The target was an integrase from Streptomyces.

Target sequence: MDRHRIPDDLLAAQTAWYVTYERLVSVQHTGAAVHRRHLLALSRRIAAHPFWETPAGTPAARVELKEIGRRLAARDAAP

Starting nanobody, numbered sequentially along the chain: QWQLVESGGGLVQAGGSLRLSCTASGFIFSDAPMAWYRQTAGNEREWVAFIVSPDLIYYAKSVKGRFTISRDNAKNTVYLQMNSLKPEDTAVYYCATYEDLEGGRTITHWGQGTPVTVSS

Backbone model:
């Protein structure tokens, strides 16, 4: 799969989604509601991105986006 | 009525700095991820930076290390601090957010844009 075909703003949003999700599942304090609202906003941004209306916006690209975003989110979370 | 108003653009010499502001109204600002894009004549808008929260920020490769996005939720304002400016940063800068409409539709709200010119 060719990673450079995915728009950088879409990749940033997917990466932010995984970071927010990790914060939500790791947090046991008053921040949970904020993280849930951010997850919703990010999910909607990802789903509505114009990329999915292009020929490159395939189901395989969606799998690739998730894989790359998860990997980048893990790198951003590491010390 | 969702509104975004950019300000702070102008003419600056290469190597200089400029701070853009974008003031928002008509929505719950703290819930909204905010972005900056820029556009040169004859080209598509190019993503610059994205912020969800003060510790969840992303930059385009071409500006990382030189530009800083931030937000002040009490003032409904997102900022773009641009340092070490280059002539290729010359563009009209837009802030953006996304509104979800009924029926699963999403629209992008753009400000009017603020022009930035970086002279060599």
């Amino acid at each position: 799969m060719d990673r450079h075909r995915i728009p950088d703003d879409l990749l940033a949003a997917q990466t932010a989604w995984y970071v927010t999700y990790e914060r939500l599942v790791s947090v046991q304090h008053t921040g949970a509601a904020v993280h849930r609202r951010h997850l919703l906003a990010l999910s909607r941004r990802i789903a509505a991105h114009p990329f999915w209306e292009t020929p490159a916006g395939t189901p395989a690209a969606r799998v690739e986006l998730k894989e790359i975003g998860r990997r980048l989110a893990a790198r951003d979370a590491a010390p | 009525q969702w509104q975004l108003v950019e300000s702070g653009g102008g003419l600056v010499q290469a190597g200089g700095s400029l701070r853009l502001s974008c003031t928002a109204s008509g929505f719950i600002f703290s819930d909204a991820p905010m972005a900056w894009y820029r556009q040169t004549a004859g080209n598509e808008r190019e993503w610059v930076a994205f912020i969800v929260s003060p510790d969840l920020i992303y930059y385009a490769k071409s500006v990382k290390g030189r530009f800083t996005i931030s937000r002040d939720n009490a003032k409904n304002t997102v900022y773009l601090q641009m340092n070490s400016l280059k002539p290729e940063d010359t563009a009209v800068y837009y802030c953006a957010t996304y509104e979800d409409l009924e029926g699963g539709r999403t629209i992008t709200h753009w400000g009017q844009g603020t022009p930035v010119t970086v002279s060599s």

All structures and binding effects here were predicted by a model, so experiments might tell a different story.

## Variant 1: Phe50 to Leu, Tyr58 to Thr

Both mutations replaced aromatic rings in the binder's CDR2 loop. Phe50 rested on the target's Ala12, Ala13 and Leu42, while Tyr58 covered target residues Ala12, Thr15 and Ala16.

The modelled interface deteriorated sharply, leaving the starting design as the current lead. The variant could not be placed reliably on the target. Alanine-rich helical surfaces may need broad side chains to cover them, though neither mutation could be blamed individually.

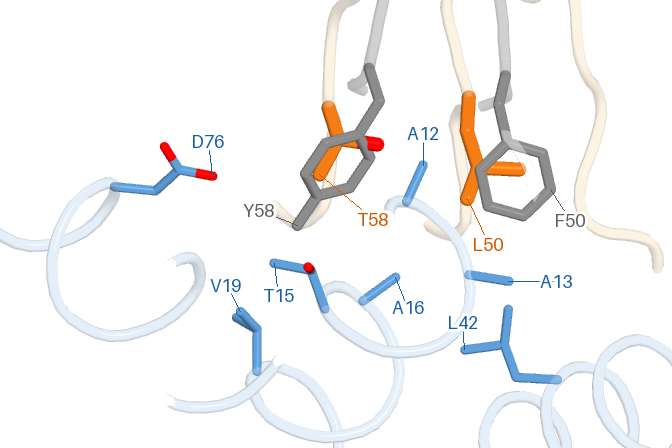
Phe50 to Leu and Tyr58 to Thr, with old side chains gray, new ones orange, and target residues including Ala12, Ala16 and Leu42 blue. Throughout, dashed lines are the polar contacts of just the one model drawn; the text follows the consensus of the predictions, so the two can differ.

## Variant 2: Asp31 to Thr

In the binder's CDR1, Asp31 lay against the target's Arg37 and formed a salt bridge with it. With threonine there, the modelled interface deteriorated, and the mutation was dropped. Thr31 still touched the arginine, but a neutral side chain cannot form a salt bridge, which suggested that the charge mattered.

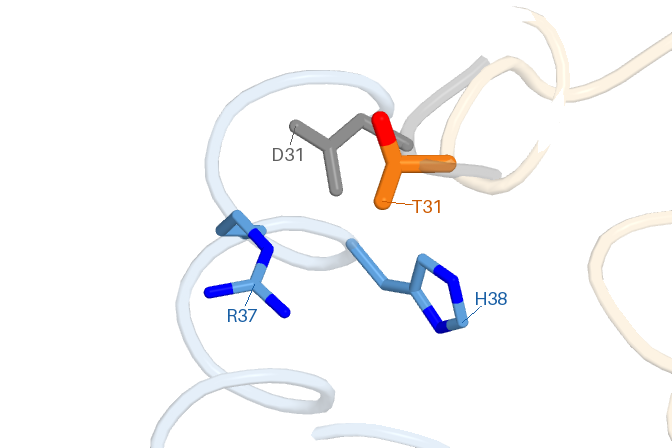
Asp31 to Thr beside the target's Arg37 and His38.

## Variant 3: Ala32 to His

The neighboring CDR1 residue, Ala32, had no consistent contact with the target. Histidine improved the modelled interface, and this variant became the current lead.

His32 made no lasting contact either, and the binder's Asp100 lost its salt bridge to the target's Arg44. The contacts did not explain the gain, although the larger side chain may have influenced the loop's shape.

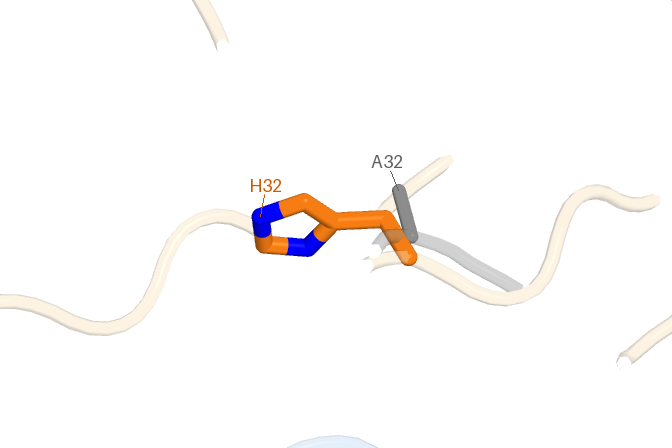
Ala32 to His, with no target residue near enough to draw.

## Variant 4: Asp31 to Trp, Phe50 to Trp

Tryptophan replaced both Asp31, the partner of the target's Arg37, and Phe50, which now touched target residues Ala12, Ala13, Leu42 and Arg45. The modelled interface deteriorated greatly, and neither mutation was kept.

Trp31 leaned on Arg37 without a salt bridge, and Trp50 retained Leu42 and Arg45 but lost the alanines. Either loss could have outweighed the return of the bridge between the binder's Asp100 and the target's Arg44.

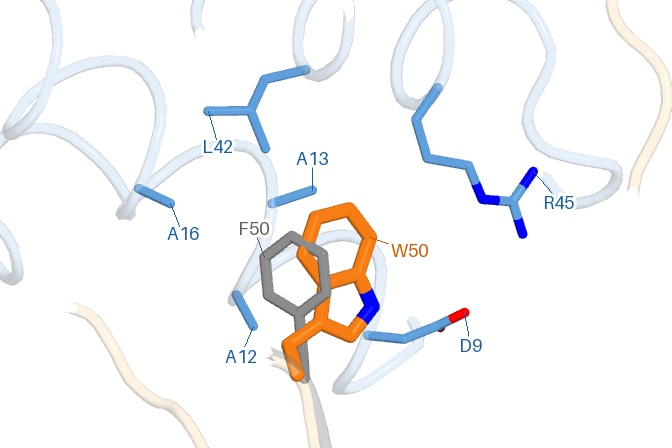
Phe50 to Trp among target residues including Ala12, Ala13, Leu42 and Arg45.

## Variant 5: Leu101 to Gly

Leu101, in the binder's CDR3, had no regular partner on the target. Removing its side chain left the modelled interface essentially unchanged, so the current lead kept leucine. Gly101 was similarly unengaged, suggesting that this side chain contributed little. The binder's Asp100 regained its salt bridge to the target's Arg44, without evident benefit.

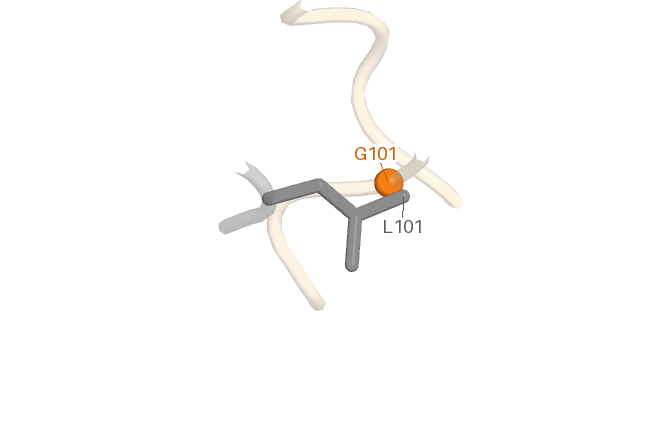
Leu101 to Gly, with the old binder overlaid on the new pose and no target residue close enough to show.

## Variant 6: Phe50 to Pro

This mutation removed the binder ring that lay against the target's Ala12, Ala13, Leu42 and Arg45. A severe deterioration of the modelled interface followed, and phenylalanine stayed. No dependable binding pose emerged. Proline offers much less hydrophobic surface and also restricts the backbone, so both packing and local structure may have suffered.

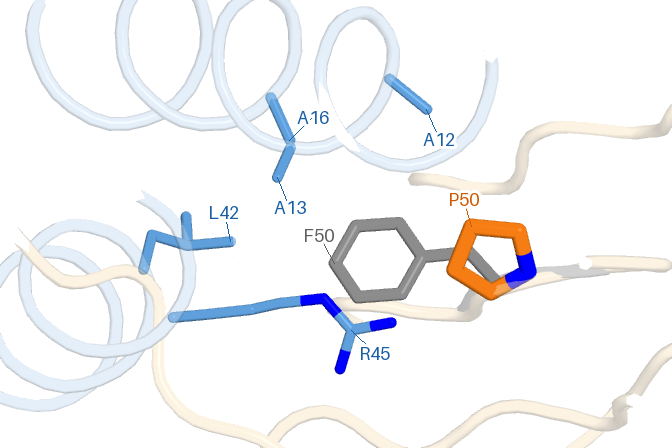
Phe50 to Pro, overlaid on the earlier pose, near the target's Ala12, Ala13, Leu42 and Arg45.

## Variant 7: Leu56 to Val, Arg105 to Tyr

Leu56 in CDR2 sat against the target's Ala16 and Val19, while Arg105 in CDR3 only grazed the target's Arg44. Together the mutations made the modelled interface deteriorate markedly, and both were discarded.

Val56 reached Ala16 but not Val19, Tyr105 found no stable partner, and the binder shifted on the target. Valine was plausibly too short, but its effect could not be separated from the tyrosine's.

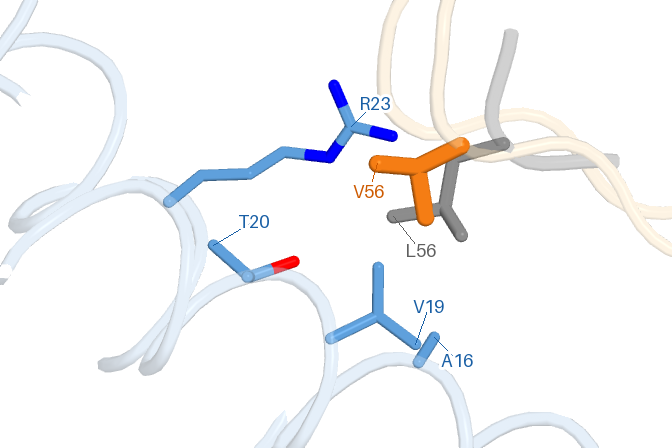
Leu56 to Val facing the target's Ala16, Val19, Thr20 and Arg23.

## Variant 8: Tyr58 to Asp

Here the binder's Tyr58, which spanned the target's Ala12, Thr15 and Ala16, became a small acid. The modelled interface deteriorated steeply, so the current lead stood. The variant's position on the target was too uncertain to assign contacts. Aspartate probably covered this uncharged patch poorly, and burying a charge without a partner is costly.

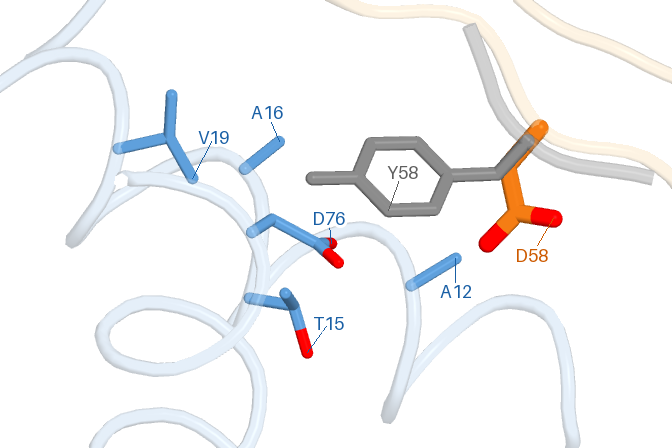
Tyr58 to Asp near target residues including Ala12, Thr15 and Ala16.

## Variant 9: Asp55 to Tyr

Asp55 in CDR2 held the target's Arg23 through a salt bridge and a backbone hydrogen bond. Tyrosine caused a large deterioration in the modelled interface and was not retained. Tyr55 merely brushed the arginine, with both interactions gone. A compact acid appeared to suit this spot far better than a bulky neutral ring.

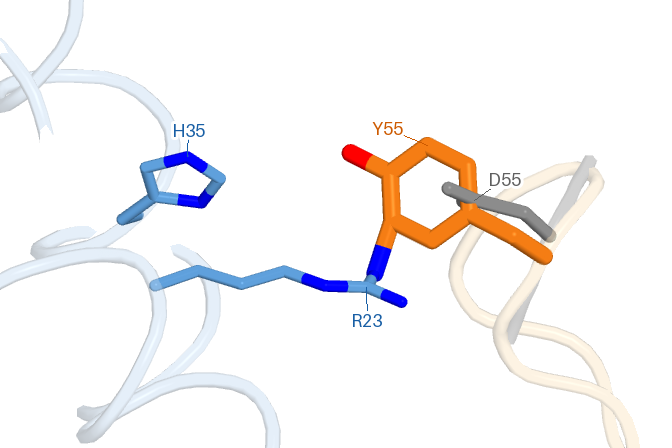
Asp55 to Tyr beside the target's Arg23 and His35.

## Variant 10: Tyr58 to Phe, Asp100 to Gln

The binder's Tyr58, lying over the target's Ala12, Thr15 and Ala16, lost its hydroxyl. Asp100 in CDR3, which touched the target's Arg44, became longer and neutral. The modelled interface improved, and both mutations joined His32 in the current lead.

Phe58 covered the same residues, suggesting that the hydroxyl was dispensable. Gln100 stayed against Arg44 and added a hydrogen bond to it. Either mutation, or both, could have supplied the gain.

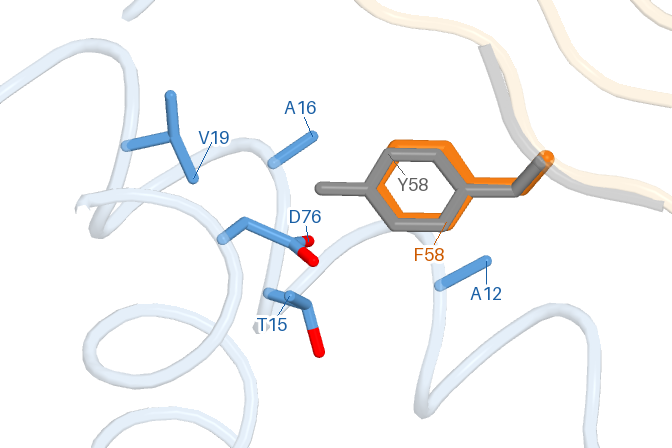
Tyr58 to Phe over target residues including Ala12, Thr15 and Ala16.

## Variant 11: Asp31 to Gln, Gln100 to Asp

This variant neutralized Asp31, which paired with the target's Arg37, and reverted Gln100, which hydrogen-bonded to the target's Arg44. The modelled interface deteriorated, and the pair was set aside.

Gln31 touched Arg37 without a salt bridge, while Asp100 formed one with Arg44. The result fitted the earlier sign that the binder's position 31 favored an acid, though the reversion may also have contributed.

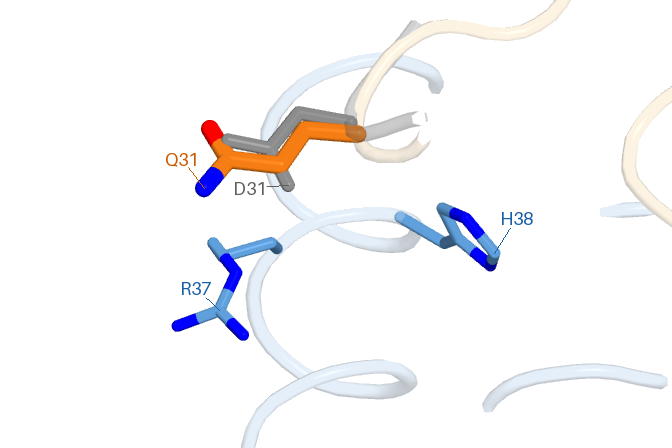
Asp31 to Gln next to the target's Arg37 and His38.

## Variant 12: Gln100 to Glu

The binder's Gln100, hydrogen-bonded to the target's Arg44, was exchanged for an acid of similar shape. The modelled interface held about level, and glutamine remained.

Glu100 formed a salt bridge with Arg44. Elsewhere, the binder's Pro33 gained a backbone hydrogen bond to the target's Arg45, its Tyr37 lost a hydrogen bond to that arginine, and its Tyr98 reached the target's Ala48. These exchanges may have cancelled out.

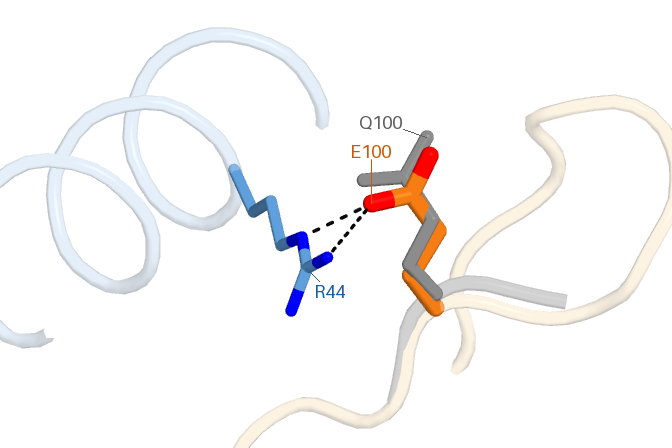
Gln100 to Glu with the target's Arg44.

## Variant 13: Phe50 to Val

A small branched side chain replaced the binder's Phe50, then in contact with the target's Ala12, Ala13 and Leu42. The modelled interface deteriorated heavily, and the ring was kept. Val50 made only glancing contact with Ala12. Hydrophobicity alone seemed insufficient without the reach to span this patch.

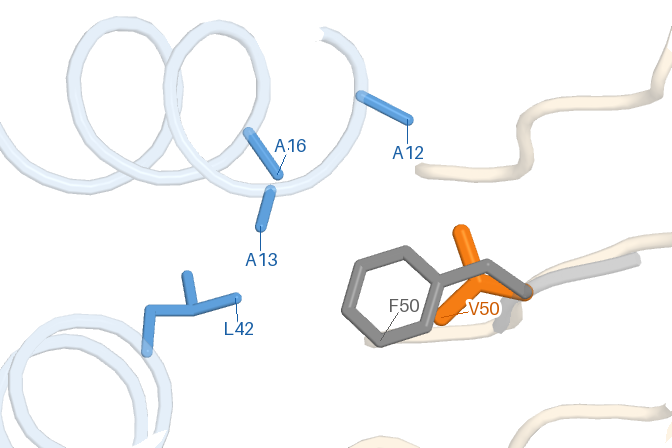
Phe50 to Val amid the target's Ala12, Ala13, Ala16 and Leu42.

## Variant 14: Phe50 to Trp, Tyr98 to Gly

Phe50, on the target's Ala12, Ala13 and Leu42, was enlarged, and Tyr98 in CDR3 lost its side chain. That tyrosine lay against the target's Ala41, Arg44 and Arg45 and hydrogen-bonded to the backbone of Ala41 and Leu42. The modelled interface deteriorated by a wide margin, so neither mutation went forward.

Trp50 touched Ala13, Leu42 and Arg45 but again missed Ala12, and Gly98 held no persistent contact. An oversized ring, the missing tyrosine or both may have been responsible.

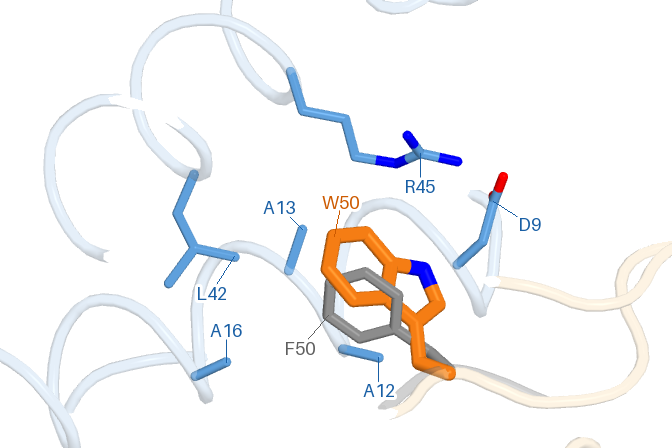
Phe50 to Trp with target residues including Ala12, Ala13, Leu42 and Arg45.

## Variant 15: Tyr98 to Asp

This time the binder's Tyr98 changed alone, giving up the side chain that engaged the target's Ala41, Leu42, Arg44 and Arg45. The modelled interface improved, and Asp98 entered the current lead.

The aspartate settled against Arg45 and formed a salt bridge. A well-placed charge was apparently worth more here than the tyrosine's broader contact.

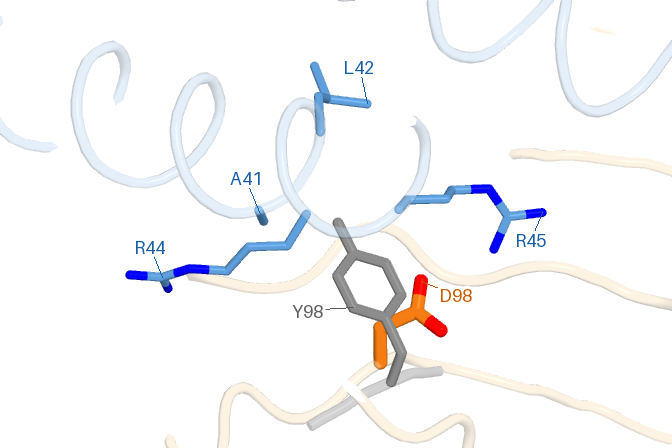
Tyr98 to Asp alongside the target's Ala41, Leu42, Arg44 and Arg45.

## Variant 16: Phe58 to Ser, Gln100 to Asp

Both binder side chains were shortened: Phe58, over the target's Ala12, Thr15 and Ala16, and Gln100, hydrogen-bonded to the target's Arg44. The modelled interface deteriorated, leaving the current lead in place.

Ser58 scarcely reached Ala12, and Asp100 touched Arg44 without the hydrogen bond. The binder's Ser53 gained a hydrogen bond to the target's Arg23, and its Gly104 a backbone one to Arg44. Losing the ring was a likely cost, though it was not tested separately here.

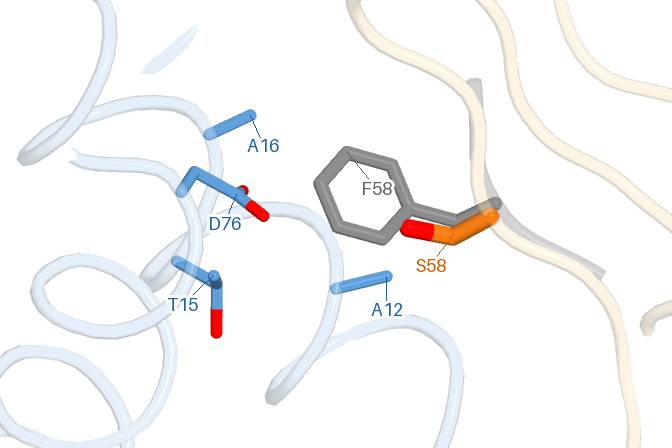
Phe58 to Ser near target residues including Ala12, Thr15 and Ala16.

## Variant 17: Val52 to Lys, Phe58 to Tyr

Val52 in CDR2 nestled against the target's His38 and Leu42, and Phe58 covered the target's Ala12, Thr15 and Ala16. With both mutated, the modelled interface deteriorated drastically, and neither change was adopted.

No trustworthy pose was found. Since Tyr58 had been accommodated in earlier leads, suspicion fell mainly on Lys52, a long, charged side chain at a snug, largely nonpolar site.

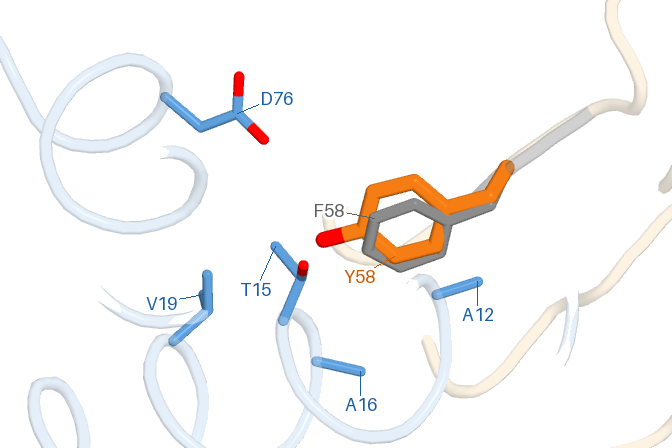
Phe58 to Tyr, overlaid on the earlier pose, by target residues including Ala12, Thr15 and Ala16.

## Variant 18: Val52 to Leu

The binder's Val52, against the target's His38 and Leu42, grew by one carbon. The modelled interface deteriorated, so valine stayed.

Leu52 kept the same partners, but its neighbors adjusted. The binder's Phe50 traded the target's Ala12 and Ala13 for Ala16. At the target's Arg23, the binder's Leu56 gained contact while its Asp55 lost the backbone hydrogen bond. The extra bulk probably disturbed the fit of the surrounding loop.

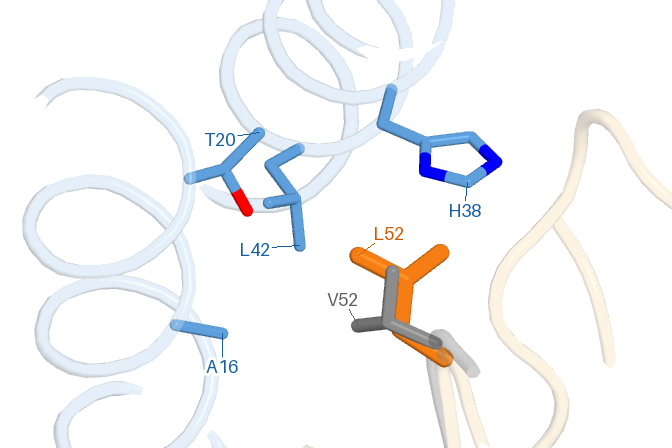
Val52 to Leu among the target's Ala16, Thr20, His38 and Leu42.

## Variant 19: Gln100 to Glu

Glutamate again replaced the binder's Gln100, hydrogen-bonded to the target's Arg44, now with Asp98 in the same loop. The modelled interface was about as good as before, and glutamine was retained. Glu100 lay against Arg44 and formed a salt bridge, which seemed to offer no advantage over the neutral hydrogen bond.

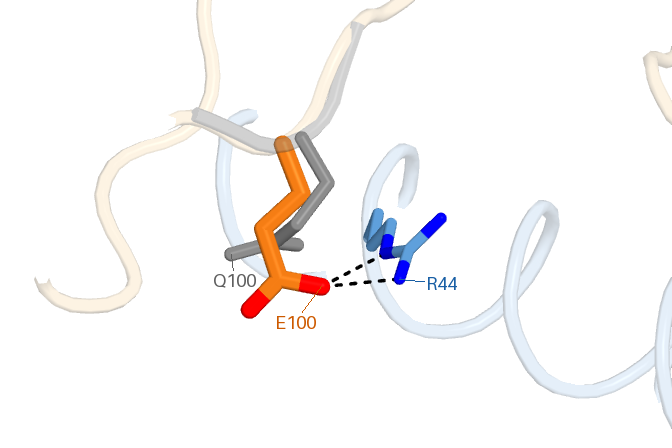
Gln100 to Glu beside the target's Arg44.

## The best design

The best design overall was variant 15, carrying Ala32 to His, Tyr58 to Phe, Tyr98 to Asp and Asp100 to Gln. Its modelled interface was greatly improved over the start and was predicted with confidence.

Final sequence: QWQLVESGGGLVQAGGSLRLSCTASGFIFSDHPMAWYRQTAGNEREWVAFIVSPDLIFYAKSVKGRFTISRDNAKNTVYLQMNSLKPEDTAVYYCATDEQLEGGRTITHWGQGTPVTVSS

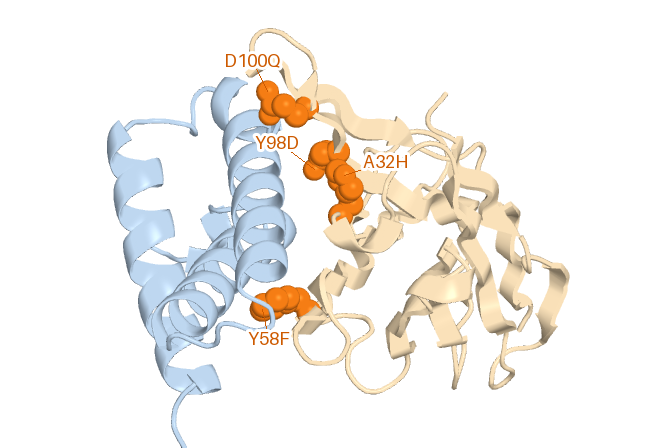
The whole final complex, with the target pale blue, the binder pale orange, and side chains that differ from the start as orange spheres.

## What this target wants from a binder

The predictions favored closely fitted hydrophobic side chains on the target's helical patch around Ala12, Ala16 and Leu42. On the binder, that meant phenylalanine at 50, valine at 52 and an aromatic ring at 58. Leucine at 56 probably helped too, though it was only changed in a pair. Shrinking Phe50, enlarging Val52 and putting an acid at 58 were all disfavored, as were both variants containing Trp50.

Around that patch, the predictions favored binder acids facing target arginines: Asp31 with Arg37, Asp55 with Arg23 and Asp98 with Arg45. Neutral alternatives at those positions fared worse. The target's Arg44 was less selective, accepting glutamine or glutamate at binder position 100 about equally.

The binder's His32 was also favored, for reasons its contacts did not reveal. Its Pro33, Thr106 and framework residues Tyr37 and Trp47 contributed contacts but were never mutated, so the best side chains there remained unknown.